Client: An arginine juts from one helix of the target site, with a proline a turn away and a tyrosine next door. It belongs to a bacterial HTH merR-type domain-containing protein, and the sequence here may be just one domain.

The target is: MPFTIQDAARRSGLSEPTLRYYEQVGLIGPIDRDPSSGHRRYHEEDLDNLQILSCLRAVGLGIAEMRVYQANRARGRAAAGEQRDLLLRHAERVEAEIVALRVHLEYLNAKAALWDARAQDDDVAEAAANERVQAMYPRLEAMVLK

The starting design, a 91-residue minibinder, is: GKSENEFLLDDIDELFDFVDEVRANPYAFERELDDLSERFKFIFAYIFKYKERTGDVEAYEEFRAKIEEAYREFLDVLANRKEERRAFIYN

Computed backbone of the complex, before any changes:
């Protein structure tokens, strides 16, 4: 039973504009058209493919990576090593991003402590918190400004 | 059903939303910016082919103007990203 683009968007969590874009760049489709209205008709296989793409997008794969993933997937077991390597390379990028986010988190906590000391009119705590914030600047500059 | 013109206007509106999201997020990763840049390149090419296929120069000019506005905002985000990230750190 065919589904509309509205149905596909609801089920995949992707917007209708994004679904049209994905078809245009070859991540899905071509999608069948109703001969009378010209409207897109998604089939179960299309929705299954969209579910895969939605998961890949959720973990941060970009369009180029998703395109490679789908091409490898079409090759099946012959491309299994390429699929593994693609995913492991992305996992390394995610690990680097986690490290960066932990530095941002440390900074937020240090800034919050500074403002807490100010709220309590505690000059000793304020001086200590300010030193903590200033000590973070080299790490933040190395990450943000590169 | 929506016409092709109405779909294009929806697509353009989403570009503005994406630009606003990137502008508001100092933690946006380079791959997110690259994906949006490629999406702009694609929609510019799409409306040019639309003009060639339909002959509707007036609609093309309207679409182009809207996409160019969103793209200028995106370029502003890219151009000011380093300084905005510095301001976030030191304020």
């Amino acid at each position: 039973m065919p589904f509309t683009i509205q149905d596909a968007a609801r089920r995949s969590g992707l917007s209708e504009p994004t679904l049209r874009y994905y078809e245009q760049v070859g991540l899905i489709g071509p999608i069948d058209r109703d001969p009378s209205s010209g409207h897109r008709r998604y089939h179960e296989e299309d929705l299954d493919n969209l579910q895969i793409l939605s998961c890949l997008r959720a973990v941060g794969l970009g369009i180029a990576e998703m395109r490679v993933y789908q091409a490898n997937r079409a090759r099946g077991r012959a491309a299994a090593g390429e699929q593994r390597d693609l995913l492991l390379r992305h996992a390394e990028r995610v690990e680097a991003e986690i490290v960066a986010l932990r530095v941002h988190l440390e900074y937020l906590n240090a800034k919050a402590a500074l403002w807490d000391a100010r709220a309590q009119d505690d000059d000793v705590a304020e001086a200590a918190a300010n030193e903590r914030v200033q000590a973070m600047y080299p790490r933040l500059e190395a990450m943000v400004l590169k | 059903g929506k016409s092709e013109n109405e779909f294009l206007l929806d697509d353009i509106d989403e570009l503005f939303d994406f630009v606003d999201e990137v502008r508001a997020n100092p933690y946006a990763f380079e791959r997110e910016l690259d994906d949006l840049s490629e999406r702009f390149k694609f929609i510019f090419a799409y409306i040019f082919k639309y003009k060639e296929r339909t002959g509707d120069v007036e609609a093309y000019e309207e679409f182009r103007a809207k996409i160019e506005e969103a793209y200028r905002e995106f370029l502003d985000v890219l151009a000011n990203r380093k300084e905005e990230r510095r301001a976030f750190i030191y304020n």

How do they fit together?

Consultant: The structures come from modelling, and every effect on binding is computed from them rather than measured. That arginine is the target's R20. Binder helix 1 lies against it and P17. Helix 2 covers the target's T18, Y21, Q24 and V25 and reaches G60 and E97. The loop between these helices meets target E97 and H104, while helix 3 rests on the target's Y107 and its stretch from Y137 to L145. Each design swaps binder residues and is compared with the reference, the best design so far.

Client: Should R31S with D35P be avoided?

Consultant: Yes, predicted binding drops sharply. In the reference, R31 forms a salt bridge with target E97 and leans on target G60, while D35 only grazes the surface. The new design has no reliable bound arrangement. Losing the bridge could be responsible, as could a proline distorting helix 2.

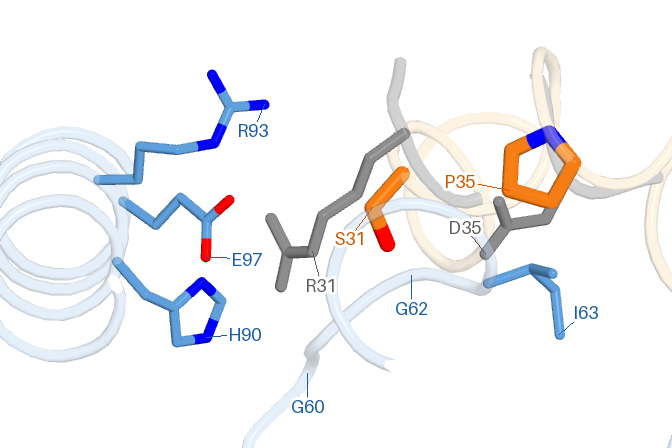
R31S and D35P overlaid on the earlier pose, with old side chains gray, new ones orange and target residues, including G60, I63 and E97, blue. Only one of the repeated predictions is pictured each time, with dashes for its possible hydrogen bonds; some don't hold up in repeat predictions, and the text doesn't count them.

Client: Does F7E make the binder bind the target better?

Consultant: Yes, predicted binding goes up a great deal, and this becomes the reference. F7 lies against target R20 and hydrogen-bonds to it through the backbone. E7 keeps the packing and adds a salt bridge to target R40, while the binder's G1 gains a backbone hydrogen bond to target H39. An acid probably suits this arginine-rich patch better than an aromatic ring does.

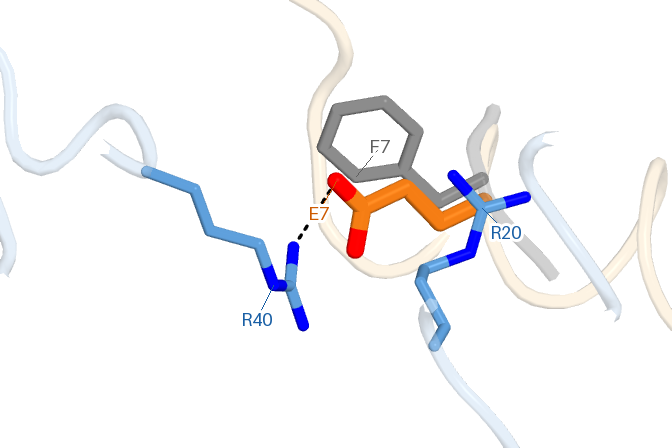
F7E beside target R20 and R40.

Client: Would R39V with K82F count as affinity-maturing?

Consultant: No, the pair badly erodes predicted affinity. R39 hydrogen-bonds to target T18 and rests against target Y21, and K82 touches target L145. With both replaced, the binder cannot be placed with confidence. Valine lacks arginine's reach and polar tip, which may matter, but this design cannot separate the swaps.

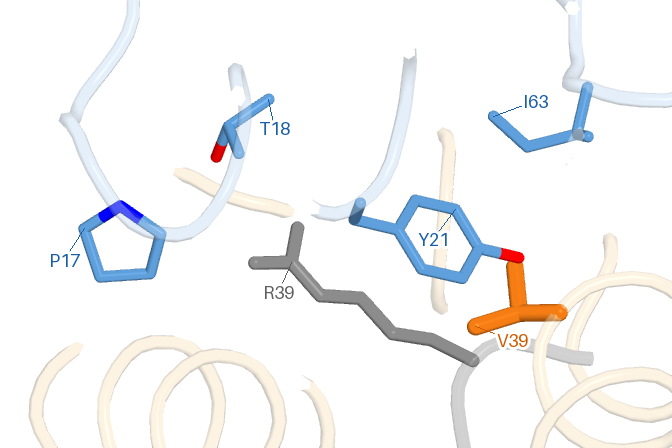
R39V among target P17, T18, Y21 and I63.

Client: What happens to affinity when K2R is introduced?

Consultant: Predicted affinity holds steady, so the reference keeps K2. The lysine just brushes target E16, and the arginine sits near the like charge of target R20. Exchanging one base for another seems to offer little here.

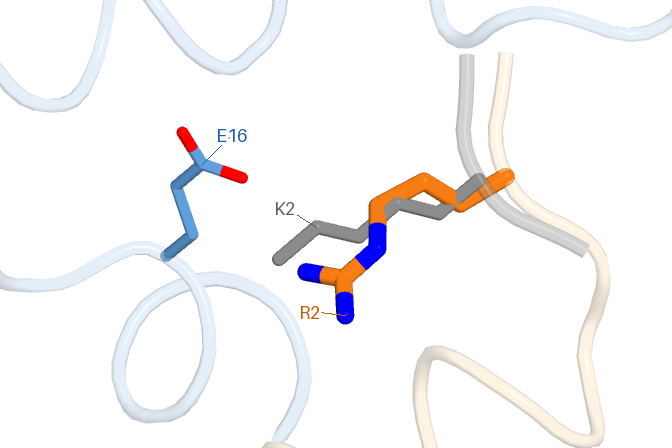
K2R near target E16.

Client: Should I avoid E7M with E14D?

Consultant: Yes, modelled binding drops steeply, and no convincing complex emerges. Methionine cannot keep E7's salt bridge to target R40. E14 hydrogen-bonds to the target's S15 and T18 and covers its P17, which a shorter aspartate may struggle to reach. Either swap could account for the loss.

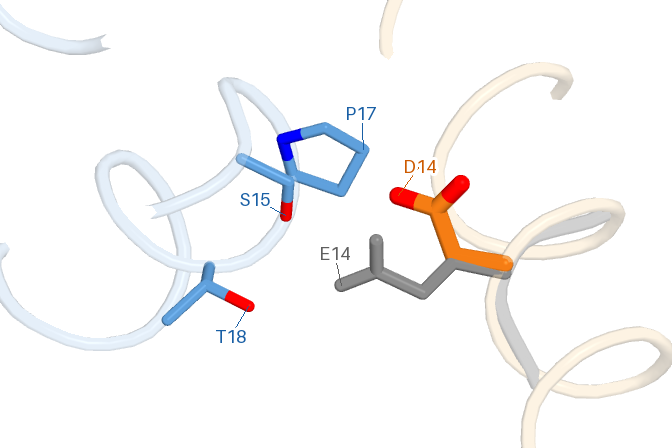
E14D overlaid on the earlier pose, with target S15, P17 and T18.

Client: Do D10E and Y46F together improve binding?

Consultant: Yes, predicted binding goes up, and both enter the reference. D10 hardly reaches target R20, whereas the longer E10 forms a salt bridge with it, despite nearing the target's acidic E16. F46 sits against target Q24 just as the tyrosine does. Elsewhere, binder K2 pairs with target E16, and helix 3 loses some packing on target V144 and L145. The new bridges are a plausible cause, though neither swap is seen alone.

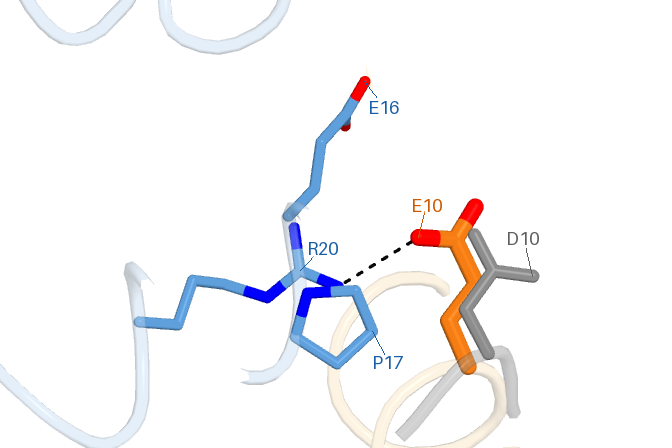
D10E with target E16, P17 and R20.

Client: Would D35H with R39D mature affinity?

Consultant: No, computed affinity erodes severely, leaving no dependable binding mode. D35 only skims the target's L61, G62 and I63, while R39 engages its T18 and Y21. A short acid is unlikely to reproduce the arginine's contacts, although the histidine may contribute to the loss too.

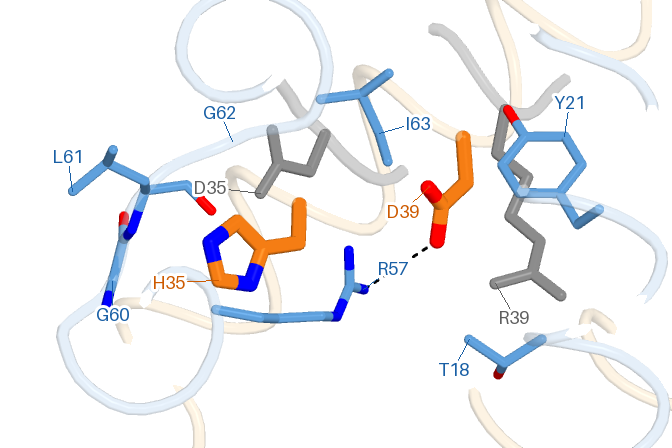
D35H and R39D with target residues including T18, Y21, G62 and I63.

Client: What happens to affinity with Y90R?

Consultant: Predicted affinity falls. Y90 nestles against the target's Y137, E141 and L145 and hydrogen-bonds to that glutamate. R90 makes only glancing contact with target Y107 and K111. You might expect arginine to pair with target E141, but it does not in the model, which suggests that the ring's fit counts for more than an opposite charge.

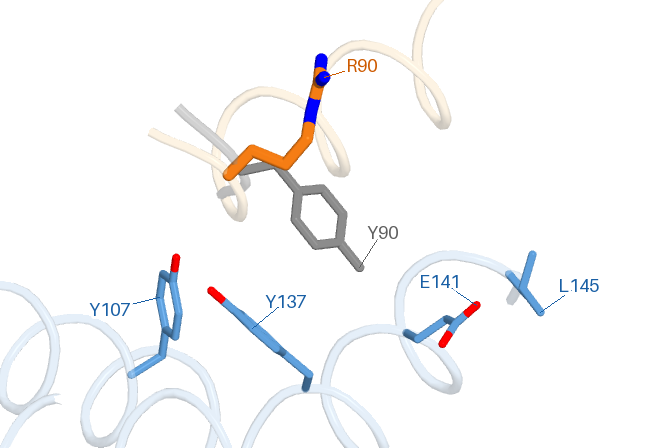
Y90R with target Y107, Y137, E141 and L145.

Client: Should F29Y with E38A be avoided?

Consultant: Yes, binding is predicted to drop. F29 contacts target E97 and L101. Y29 gains a hydrogen bond to the glutamate but leaves the leucine. Binder position 38 scarcely meets target Y21 with either side chain. The hydrogen bond may not repay the lost nonpolar contact, but other contacts shift too, and the alanine cannot be ruled out.

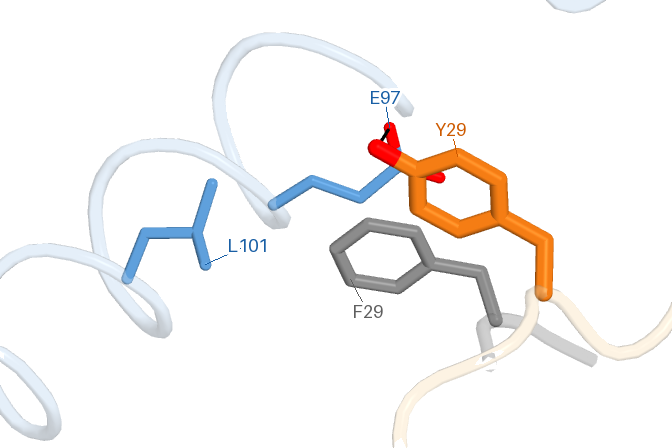
F29Y beside target E97 and L101.

Client: Does R39V on its own make the binder bind better?

Consultant: No, it is predicted to bind far worse, with no trustworthy placement on the target. This isolates R39. Its hydrogen bond to target T18 and its long side chain lying against target Y21 appear to anchor helix 2, and valine is also a poorer helix former. The swap could be enough to explain the earlier loss alongside K82F.

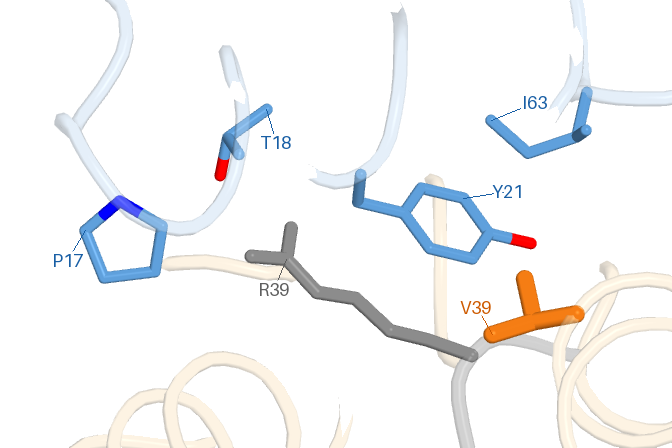
R39V facing target P17, T18, Y21 and I63.

Client: Would Y90L be considered an affinity-maturing swap?

Consultant: No, it erodes predicted affinity. Leucine keeps the contact with target Y137 but gives up the packing on target E141 and L145, along with the hydrogen bond. Taken with Y90R, this suggests that the spot favors tyrosine's combination of a broad ring and a hydroxyl.

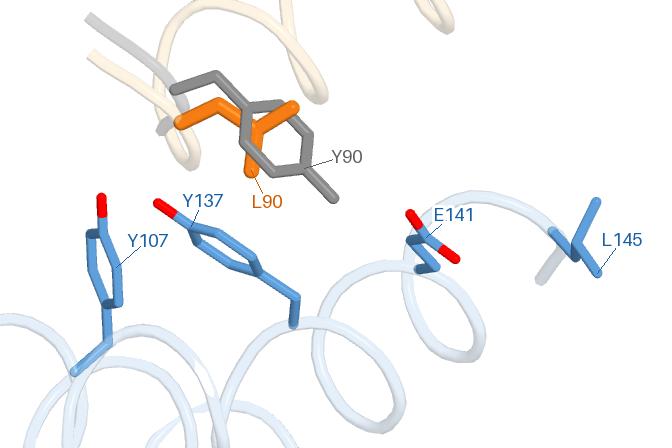
Y90L with target Y107, Y137, E141 and L145.

Client: What happens when Y27Q and E38V are introduced?

Consultant: Expected affinity falls a long way, and the bound arrangement becomes uncertain. Y27 spans target H104 and V144, while E38 lies at the fringe of target Y21. Glutamine removes an aromatic surface, and a beta-branched valine may strain helix 2. Either could be the cause.

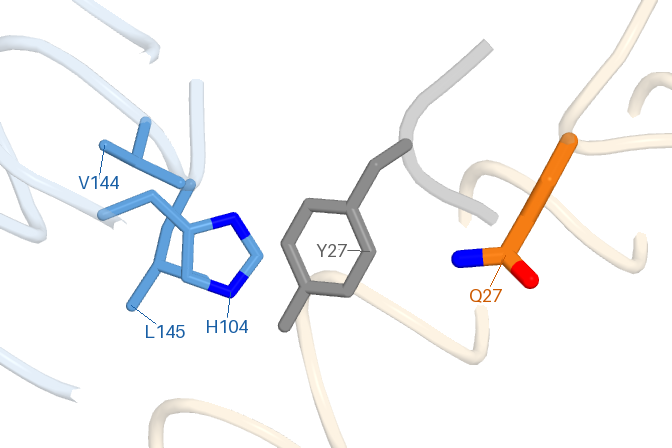
Y27Q overlaid on the earlier pose, with target H104, V144 and L145.

Client: Is E10D with D11A a pair to avoid?

Consultant: Yes, predicted binding drops heavily, with no credible docked structure. E10 and D11 both form salt bridges with target R20, and D11 also presses against target P17. Shortening one acid and removing the other probably loosens the hold on that arginine.

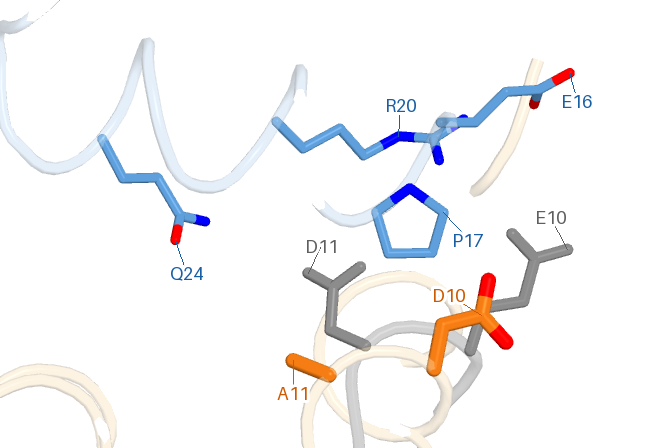
D11A and E10D with target E16, P17, R20 and Q24.

Client: Does R31E improve binding?

Consultant: No, computed binding is much worse, and the binder has no well-defined position. R31 lies along target E97 and forms a salt bridge with it. Glutamate would put a negative charge opposite another, so attraction likely turns to repulsion. The earlier design containing R31S also fits a need for that bridge.

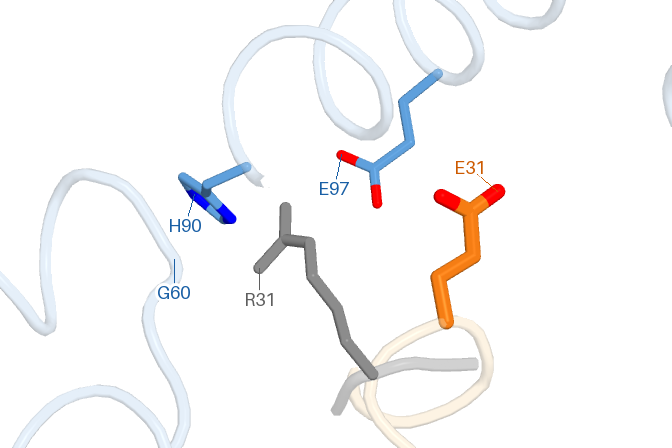
R31E overlaid on the earlier pose, with target G60, H90 and E97.

Client: Would R85Q count as affinity-maturing?

Consultant: No, predicted affinity stays flat, and R85 remains. The arginine hydrogen-bonds to the target backbone at V144 and K146 and touches target L145. Glutamine simply rests on target V144, as binder K82 now does too. Those bonds at the end of the target chain seem dispensable.

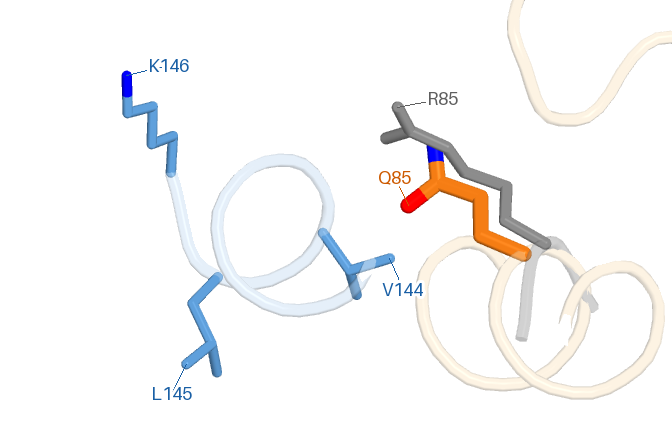
R85Q near target V144, L145 and K146.

Client: What does D11Q do to affinity?

Consultant: Predicted affinity falls sharply. Q11 still sits against target P17, but trades the salt bridge with target R20 for a hydrogen bond to target Q24. Binder E7 picks up a bridge to that arginine without making up the loss. The negative charge appears to matter at position 11 specifically.

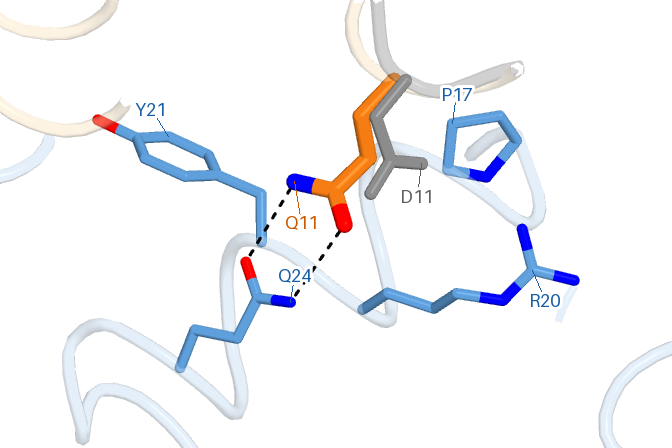
D11Q with target P17, R20, Y21 and Q24.

Client: Should Y27W with E38L be avoided?

Consultant: No, the pair boosts predicted binding and joins the reference. W27 keeps the tyrosine's contacts with target H104 and V144 and extends to target M143. L38 settles against target I63, whereas E38 only brushes target Y21. Binder D35 also gains a hydrogen bond to the backbone of target I63, while some packing on target Q24 and L145 is lost. Better nonpolar coverage is a reasonable explanation, but the credit belongs to the pair.

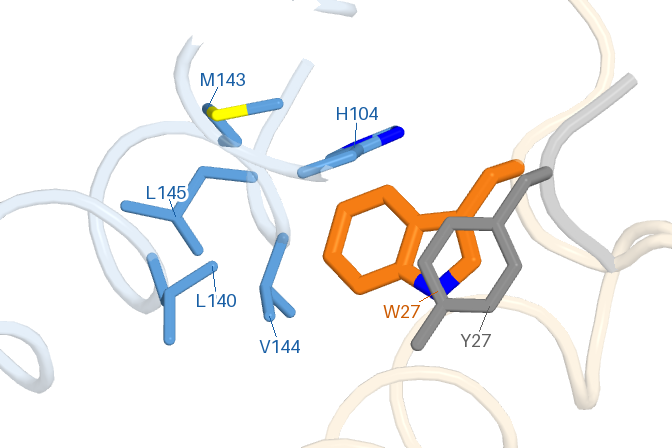
Y27W with target H104, L140, M143, V144 and L145.

Client: Does E14F make the binder bind better?

Consultant: No, predicted binding stays about the same, so E14 is kept. Phenylalanine retains the contact with target P17 but loses the hydrogen bonds to target S15 and T18. Either those bonds add little or a ring against the proline compensates. This tolerance hints that E7M matters in the earlier loss with E14D, though aspartate and phenylalanine are very different replacements.

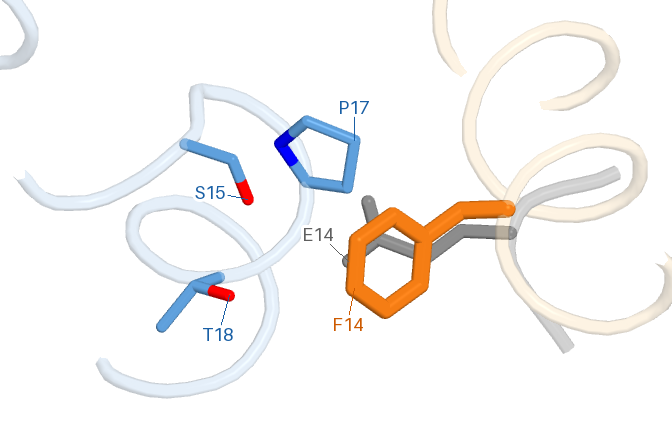
E14F with target S15, P17 and T18.

Client: Which design ranks highest overall?

Consultant: The one carrying F7E, D10E, Y27W, E38L and Y46F. It is predicted to bind far better than the start, and its interface is modelled with confidence.

Its sequence is: GKSENEELLEDIDELFDFVDEVRANPWAFERELDDLSLRFKFIFAFIFKYKERTGDVEAYEEFRAKIEEAYREFLDVLANRKEERRAFIYN

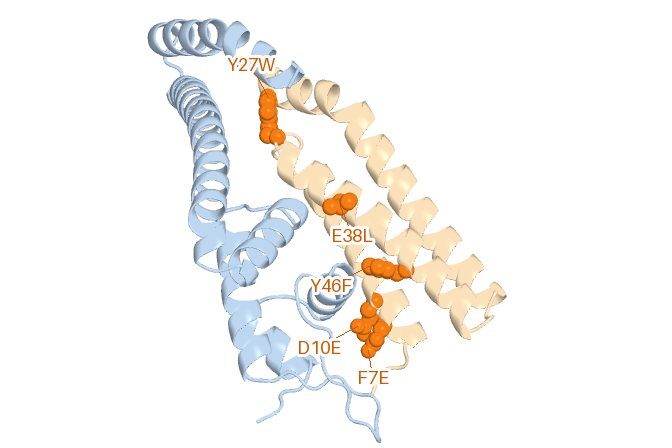
The whole final complex, with the target pale blue, the binder pale orange and side chains that differ from the start as orange spheres.

Client: So what does this target want from a binder?

Consultant: The predictions favor an acidic face on helix 1 opposite the target's R20 and R40. Single swaps support the binder's E7 and D11, while E10 is supported only in combination. On helix 2, they favor arginine at 31 against target E97, and arginine at 39 against target T18 and Y21. On helix 3, they favor tyrosine at 90 against target Y137 and E141.

Around these anchors, the predictions lean toward large nonpolar side chains, on the evidence of paired swaps: the binder's W27 by target H104, M143 and V144, its F29 by target L101, and its L38 by target I63. Binder positions 2, 14 and 85 have some latitude, accepting arginine, phenylalanine and glutamine respectively.

The predictions argue against neutralizing the binder's D11, reversing the charge of R31, shortening R39, or trading Y90 for leucine or arginine. A proline within helix 2 is also best avoided, though that rests on general chemistry and a paired swap.